The target is a TF-B3 domain-containing protein from Malvaceae, and the sequence shown may be a single domain of it.

Target sequence: MGVPPLYSETNEIFSKDLSETDVGVRLSFPMKALKVFQFLEGENKMEFEAADGIGKRWIFGLSKRKARHPKPVLSSGWLAYVRAKGLQIKDRFVLYGDLDNLSTKKRFRVRAQRKVRRPIKLFGKEIHVEEVWVDVEELEGLKREVSRSIL

Starting minibinder sequence: QSELEFKQELLRDEFEFAEEFGGGDDQIEVYANIAKMAAKEYGDEMREIAEDFLAEMEEKLAEAKERGDEKEIKMAEQNIANVKAFLEFLDANQ

Computed backbone of the complex, before any changes:
């Protein structure tokens, strides 16, 4: 019943490695991504809903200034998301949308990711190290499991 | 020095954003984060910028009240409260 859609059904709108100002102030939103969103006539602020990797829904405010260069940002909802995910500088934010759907309602998804070094070991010996992006929720789950093991 | 100037411009830019769109519940956290990025020794510069913004918003509130513009009144009142809290933050961390 609750089987999530396959990743091949979700299109990436953008990904971004977070700067200090992104984490602390507002997410600087790529201009190219604005084409996915439709503002009401004469308005320069809108909200959209996105589901995260554990199914929680988030409401973000997307704002663009009325100047020649709009400086689009995620404003409302953003810092709450940063706090909830424990996002840090150089973590990655990814926005996905269902761009193949002809419905009037777009479905957005968000992911918060961190680059980690994952050694590949054979009999305790490190034979290779790779850097991979991992959803921060997976890292939080691993921390809780280690804490329970230590007593 | 040039990182300080960047943080001052970031604060000014954020005040401009708050003037156009209003501040949210997180706005005090935003201002505090910007001030923390700029290091404590530059609190006087940040205070001056915030005091200028406070004066501007109090003028805007008065104008909005004359027009009866409830949306602008709410936005200005929220911005005033947020920047006053920010000024208290700066004083406490001097």
């Amino acid at each position: 019943m609750g089987v999530p859609p396959l990743y091949s059904e979700t299109n990436e709108i953008f990904s971004k490695d977070l700067s200090e100002t992104d984490v602390g102030v507002r997410l600087s939103f790529p201009m190219k991504a604005l084409k996915v969103f439709q503002f009401l006539e004469g308005e320069n602020k809108m909200e959209f809903e996105a589901a995260d990797g554990i199914g929680k829904r988030w409401i973000f405010g997307l704002s663009k200034r009325k100047a020649r260069h709009p400086k689009p940002v995620l404003s409302s909802g953003w810092l709450a998301y940063v706090r909830a995910k424990g996002l840090q500088i150089k973590d990655r934010f990814v926005l996905y949308g269902d761009l193949d759907n002809l419905s009037t309602k777009k479905r957005f998804r968000v992911r918060a990711q961190r680059k980690v070094r994952r050694p590949i070991k054979l009999f305790g010996k490190e034979i290779h190290v790779e850097e991979v992006w991992v959803d921060v929720e997976e890292l939080e789950g691993l921390k809780r499991e280690v804490s329970r093991s230590i007593l | 020095q040039s990182e300080l100037e960047f943080k001052q411009e970031l604060l000014r830019d954020e005040f401009e954003f708050a003037e156009e769109f209003g501040g949210g519940d997180d706005q005090i956290e935003v201002y505090a984060n910007i001030a923390k990025m700029a290091a404590k020794e530059y609190g006087d510069e940040m205070r001056e910028i915030a005091e200028d913004f406070l004066a501007e918003m109090e003028e805007k509130l008065a104008e909005a009240k004359e027009r009866g513009d409830e949306k602008e009144i709410k936005m200005a009142e929220q911005n005033i409260a947020n920047v006053k809290a920010f000024l208290e933050f700066l004083d406490a961390n001097q």

All structures and binding effects described here are computed predictions, not measurements.

Carrying F21->Y/N33->D, the binder forms a predicted interaction with the target that is far weaker than that of the starting design, our initial template. In the template, F21 on helix 1 rests against target N44, K45, S63 and R65, while N33 on helix 2 hydrogen bonds to the backbone of target G24. Tyrosine adds a hydroxyl, and aspartate replaces a hydrogen-bond donor with a negative charge. Either could be the problem, since the mutant cannot be placed reliably on the target.

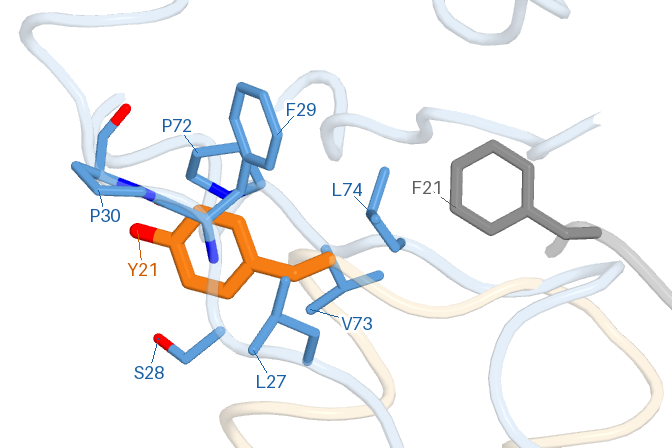
Binder F21->Y is laid onto the template's pose, with the old side chain gray, the new one orange and target residues, including F29, P72 and V73, blue. Throughout, dashed lines are the polar contacts of just the one model drawn; the description keeps to bonds found in a majority of the models.

Predicted affinity following E20->W/D26->Y turns out much lower. Binder E20 normally hydrogen bonds to target N44 and lies against R65, and binder D26, in the loop between helices 1 and 2, touches target L79. With both acids replaced by large aromatics, no dependable binding mode emerges. Lost polar bonding and added bulk are both plausible causes.

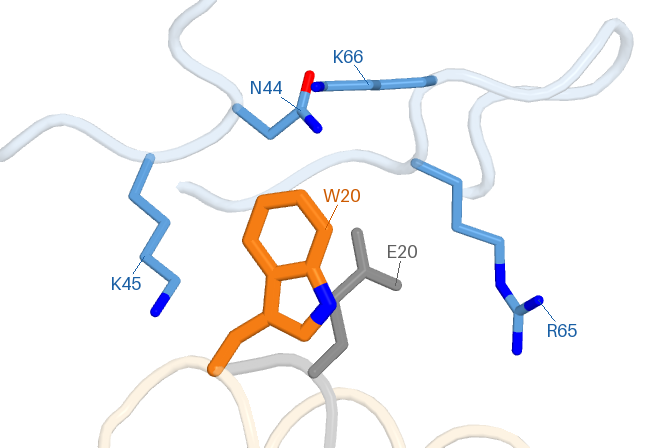
Binder E20->W is shown with target N44, K45, R65 and K66.

Here's what E14->D/F17->M does to this binder: it sharply lowers predicted affinity. The template's E14 forms a salt bridge with target R26, and its F17 nestles among target R26, S63, R65, V73 and S75. Aspartate keeps the charge but shortens the reach, while methionine stays hydrophobic but gives up the flat ring. The mutant's placement is uncertain, which suggests that preserving chemical class is not enough at one or both sites.

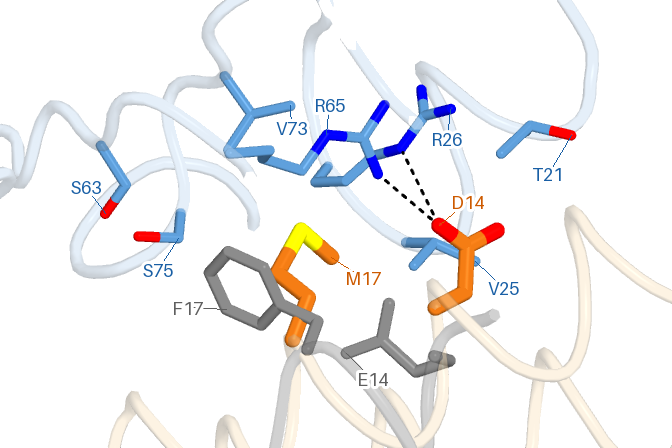
Binder E14->D/F17->M is shown with target V25, R26, R65 and V73.

With F21->L/D26->R, the modelled interaction is far weaker than the template's. Leucine removes the ring that lies against target N44 and K45. Arginine reverses the charge of the loop residue beside target L79, on a helix that also bears the positive R83. Poorer packing or repulsion could be responsible, but there is no trustworthy complex to tell them apart.

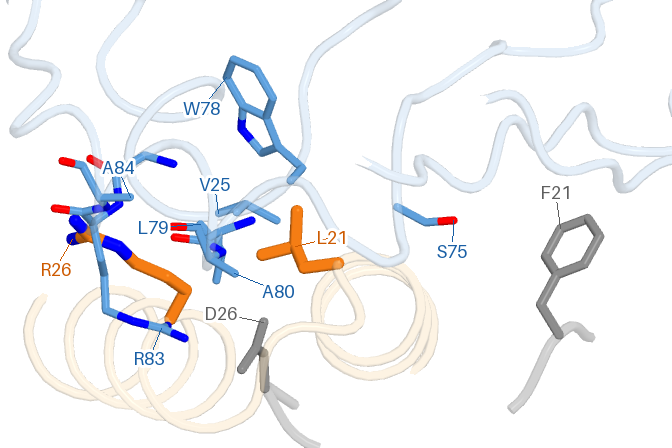
Binder F21->L/D26->R is overlaid on the template's pose, with target S75, L79 and R83.

Computed affinity after F17->L/E20->V is much lower, and the binder finds no well-defined position. In the template, both residues lean on target R65, and E20 also bonds to target N44. Leucine offers less flat surface than phenylalanine. Valine has no side-chain hydrogen bonding and suits a helix less well than glutamate, so each mutation has a possible cost.

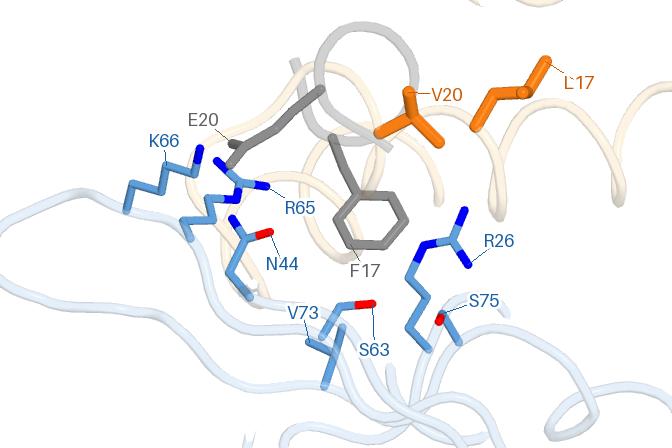
Binder F17->L/E20->V is laid onto the template's pose, with target R26, N44, R65 and V73.

The pair L10->M/F21->Q greatly lowers expected affinity. Binder L10 ordinarily touches target T21, and methionine makes that side chain longer and more flexible. Glutamine puts a polar amide in place of the binder's F21 ring. No reliable new contacts can be assigned. A need for phenylalanine would fit the tyrosine, leucine and glutamine results, though each comes with a second mutation.

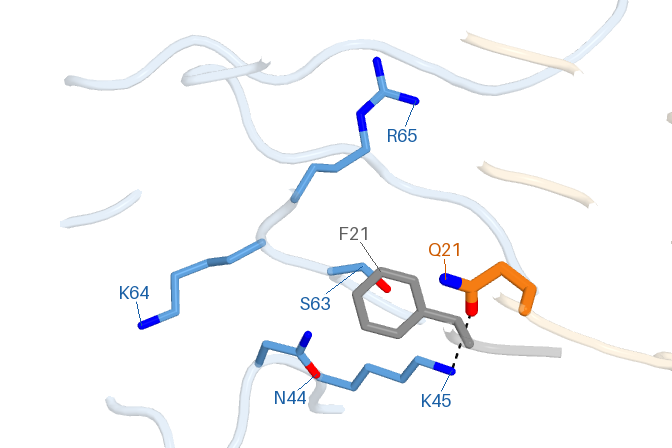
Binder F21->Q is shown with target N44, K45, S63 and R65.

Carrying E14->R, the binder is predicted to interact far more weakly than the template. The original glutamate lies against target V25 and pairs with target R26, so arginine would set one positive charge against another. The mutant has no convincing bound arrangement. Because this mutation stands alone, it shows that position 14 matters, probably through charge pairing.

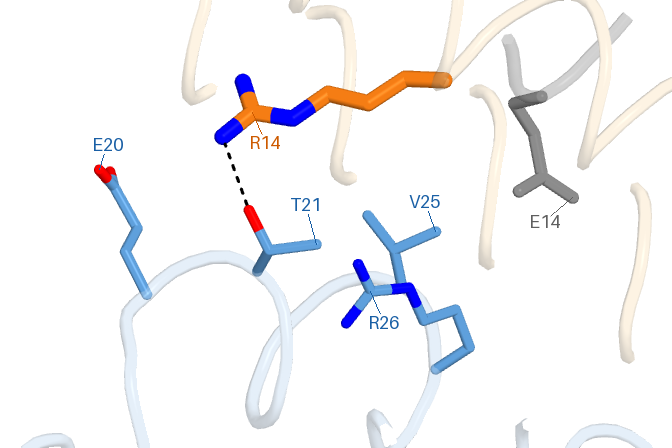
Binder E14->R is shown with target E20, T21, V25 and R26.

Predicted affinity following L87->I turns out higher. This residue sits on binder helix 3, and neither leucine nor isoleucine makes lasting contact with the target. Elsewhere, binder F21 stops touching target R65, which does not explain the gain. Moving the side chain's branch point may adjust the binder's own packing. This mutant becomes the template.

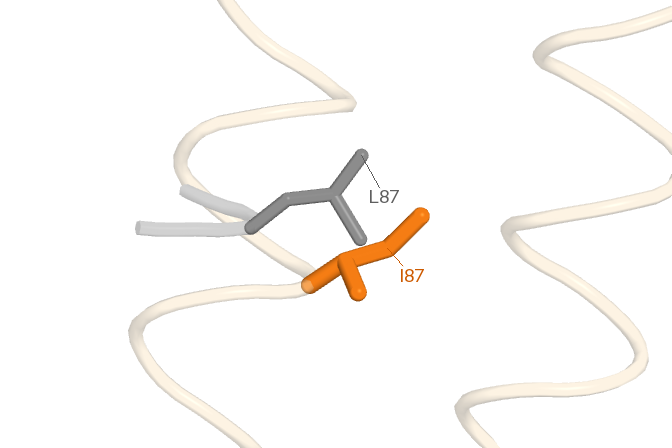
Binder L87->I is shown, with no target residue near enough to draw.

Here's what A81->K does to the new template: it lowers computed affinity drastically. Binder A81, also on helix 3, has no persistent target contact, yet the lysine mutant cannot be positioned with any certainty. Contacts offer no explanation. A long, charged side chain in place of a methyl group may disturb the fold that supports the binding face.

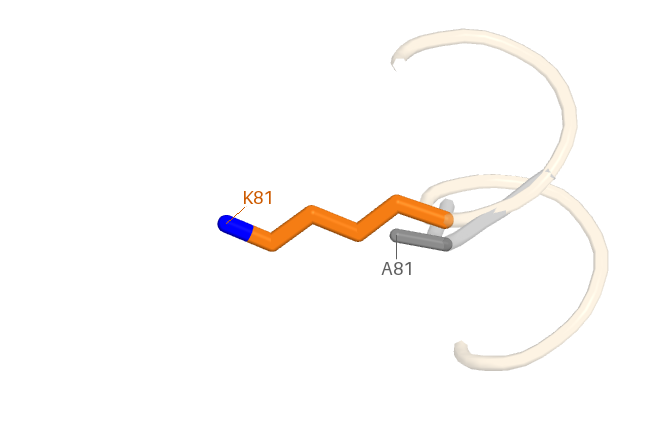
Binder A81->K is overlaid on the template's pose, with no target residue close enough to appear.

With N33->R, the binder forms a weaker modelled interaction than the template does. Arginine keeps a hydrogen bond to the backbone of target G24, adds one to that of V23 and reaches L79, while binder F21 regains its contact with target R65. However, the new positive charge lands near target R83. That repulsion may outweigh the additions, so a new contact is best judged together with its charged neighbours.

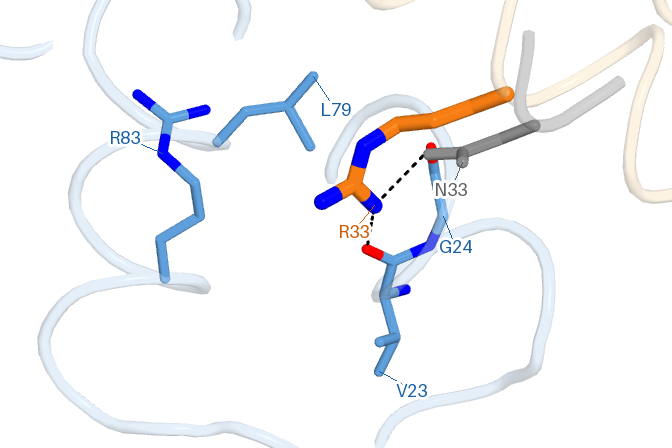
Binder N33->R is shown with target V23, G24, L79 and R83.

Expected affinity after M37->F is much lower. Binder M37, on helix 2, rests against target E20, whereas the phenylalanine mutant yields no credible complex. Methionine is unbranched and can bend to follow a surface, and a rigid ring may fit this spot less easily.

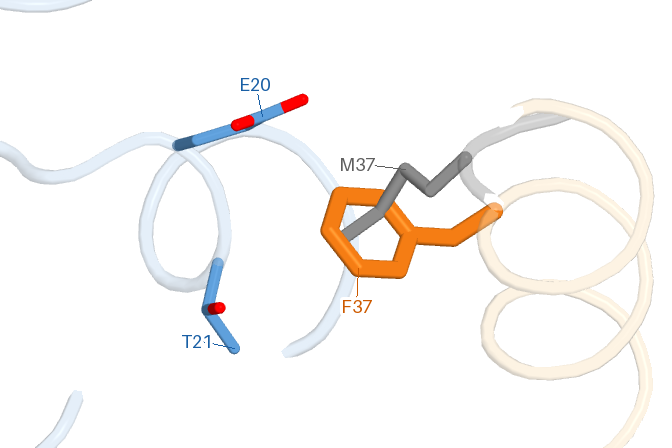
Binder M37->F is shown with target E20 and T21.

The mutation E29->R steeply lowers predicted affinity. On binder helix 2, E29 lies against target L79 and forms a salt bridge with target R83. Arginine would turn that attraction into repulsion, a likely reason why the binding mode becomes unclear. Together with the result at binder position 33, this suggests that positive charge is unwelcome near target R83.

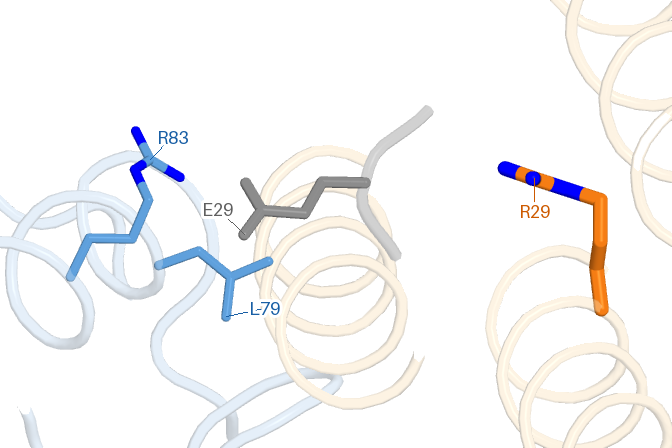
Binder E29->R is laid onto the template's pose, with target L79 and R83.

Carrying G24->S/I28->L, the binder forms a predicted interaction that is stronger than the template's. The binder's loop glycine makes no lasting contact, but serine hydrogen bonds to target R26 and to the backbone of target S75. Position 28, on binder helix 2, stays off the interface with either side chain, and binder V30 eases away from target V25. The serine's bonds are an appealing explanation, though neither mutation is tested alone. Both join L87->I in the template.

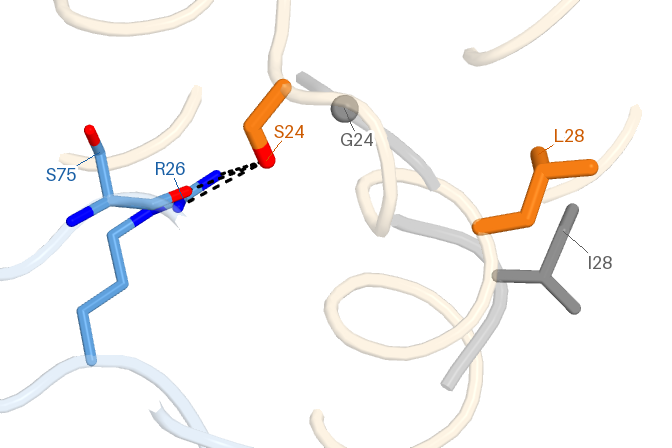
Binder G24->S/I28->L is shown with target R26 and S75.

Modelled affinity following D25->E/D26->E turns out far lower. In the template's loop, D25 has no regular partner on the target, and D26 only grazes target R26, S75, S76 and L79. Each mutation keeps the charge and adds a methylene, yet the mutant's placement becomes unreliable. Such light contacts do not account for this. Aspartate often stabilizes turns and helix starts, so the loop's shape may depend on it.

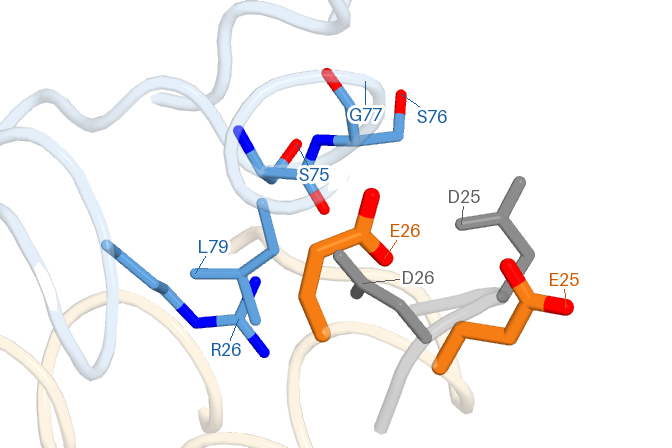
Binder D25->E/D26->E is overlaid on the template's pose, with target R26, S75, S76 and L79.

Here's what V30->A does to this binder: it greatly lowers expected affinity. Binder V30, on helix 2, now only brushes target V25, R26 and L79, but trimming it leaves no clear bound position. Valine may fill space between the binder's helices and the target, supporting neighbours that make firmer contacts.

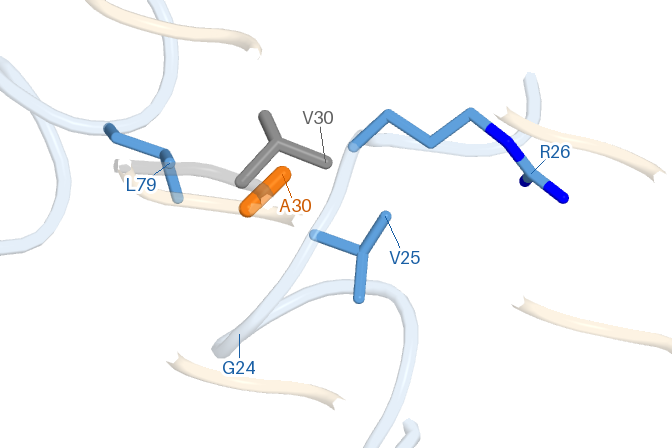
Binder V30->A is shown with target G24, V25, R26 and L79.

With M37->W, the computed interaction is far weaker than the template's. Tryptophan keeps methionine's contact with target E20 and extends to target G24 and V25. Binder D26 and V30 settle against target L79 and V25, respectively, but binder S24 loses its bond to the target S75 backbone. The ring may shift the binder out of its preferred seating, and a poor fit for aromatic bulk would also explain the phenylalanine result.

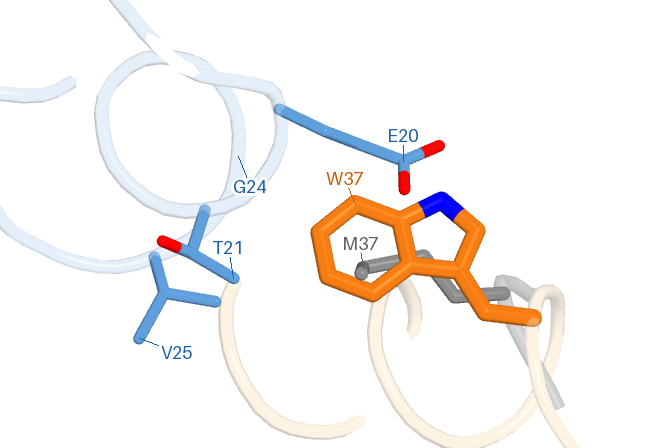
Binder M37->W is shown with target E20, T21, G24 and V25.

Predicted affinity after F17->S/S24->Q is much lower, with no dependable complex to inspect. Serine removes the binder ring that covers target R26, V73 and S75. Glutamine can still hydrogen bond, but may be too long to reproduce the loop serine's bonds to target R26 and S75. Both mutations affect the same patch, and their effects cannot be separated.

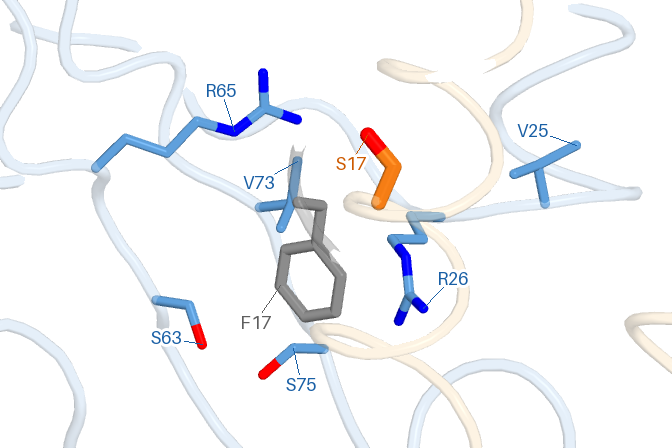
Binder F17->S is laid onto the template's pose, with target R26, R65, V73 and S75.

The mutation E20->A sharply lowers modelled affinity. In the template, binder E20 hydrogen bonds to target N44 and the backbone of K66 while lying along R65. Alanine suits a helix but cannot supply those bonds, and the mutant's position on the target is unresolved. The glutamate's reach and polar tip probably both matter, in line with the earlier pairs that put tryptophan or valine here.

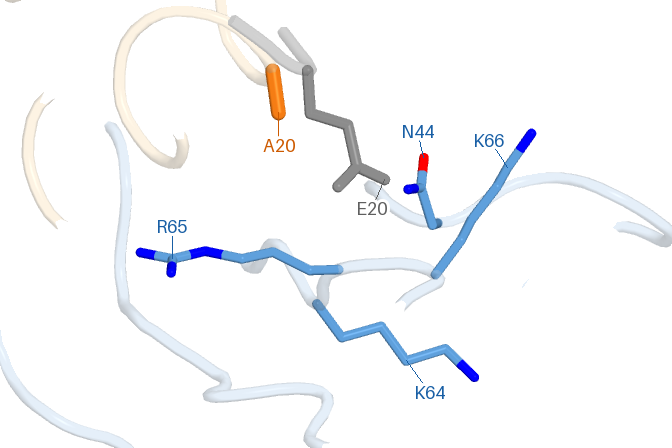
Binder E20->A is overlaid on the template's pose, with target N44, K64, R65 and K66.

The best design overall carries G24->S/I28->L/L87->I. It is predicted to bind far better than the starting design, and its interface is modelled with confidence.

Final sequence: QSELEFKQELLRDEFEFAEEFGGSDDQLEVYANIAKMAAKEYGDEMREIAEDFLAEMEEKLAEAKERGDEKEIKMAEQNIANVKAFIEFLDANQ

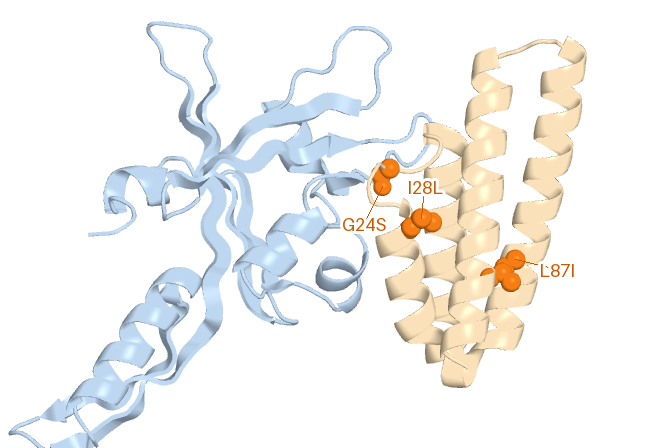
The final complex shows the target in pale blue and the binder in pale orange, with the side chains from G24->S/I28->L/L87->I as orange spheres.

Against this target, the predictions favor a binder whose helix 1 combines acids with phenylalanines. Binder E14 pairs with target R26, binder D13 and E16 with target R65, and binder E20 bonds to target N44 and the K66 backbone. Among these, single mutations support E14 and E20. Binder F17 covers target R26, V73 and S75, and binder F21 covers target N44, K45 and S63, although the evidence for both rings comes from paired mutations. Earlier on the helix, binder F6 and L10 meet target T21, and binder K7 pairs with target E20.

In the binder's loop, the predictions favor a small hydrogen-bonding serine at 24, tested alongside leucine at 28, and aspartates retained at 25 and 26. On helix 2, Q27 bonds to target R26, and the preferred residues are an acid at 29 facing target R83, valine at 30, a neutral amide at 33 by the target G24 backbone and a flexible methionine at 37. Away from the interface, alanine at 81 and isoleucine at 87 are preferred. The predictions argue against positive charge near target R26 or R83, aromatic bulk at binder position 37 and cutting binder E20 or V30 back to alanine.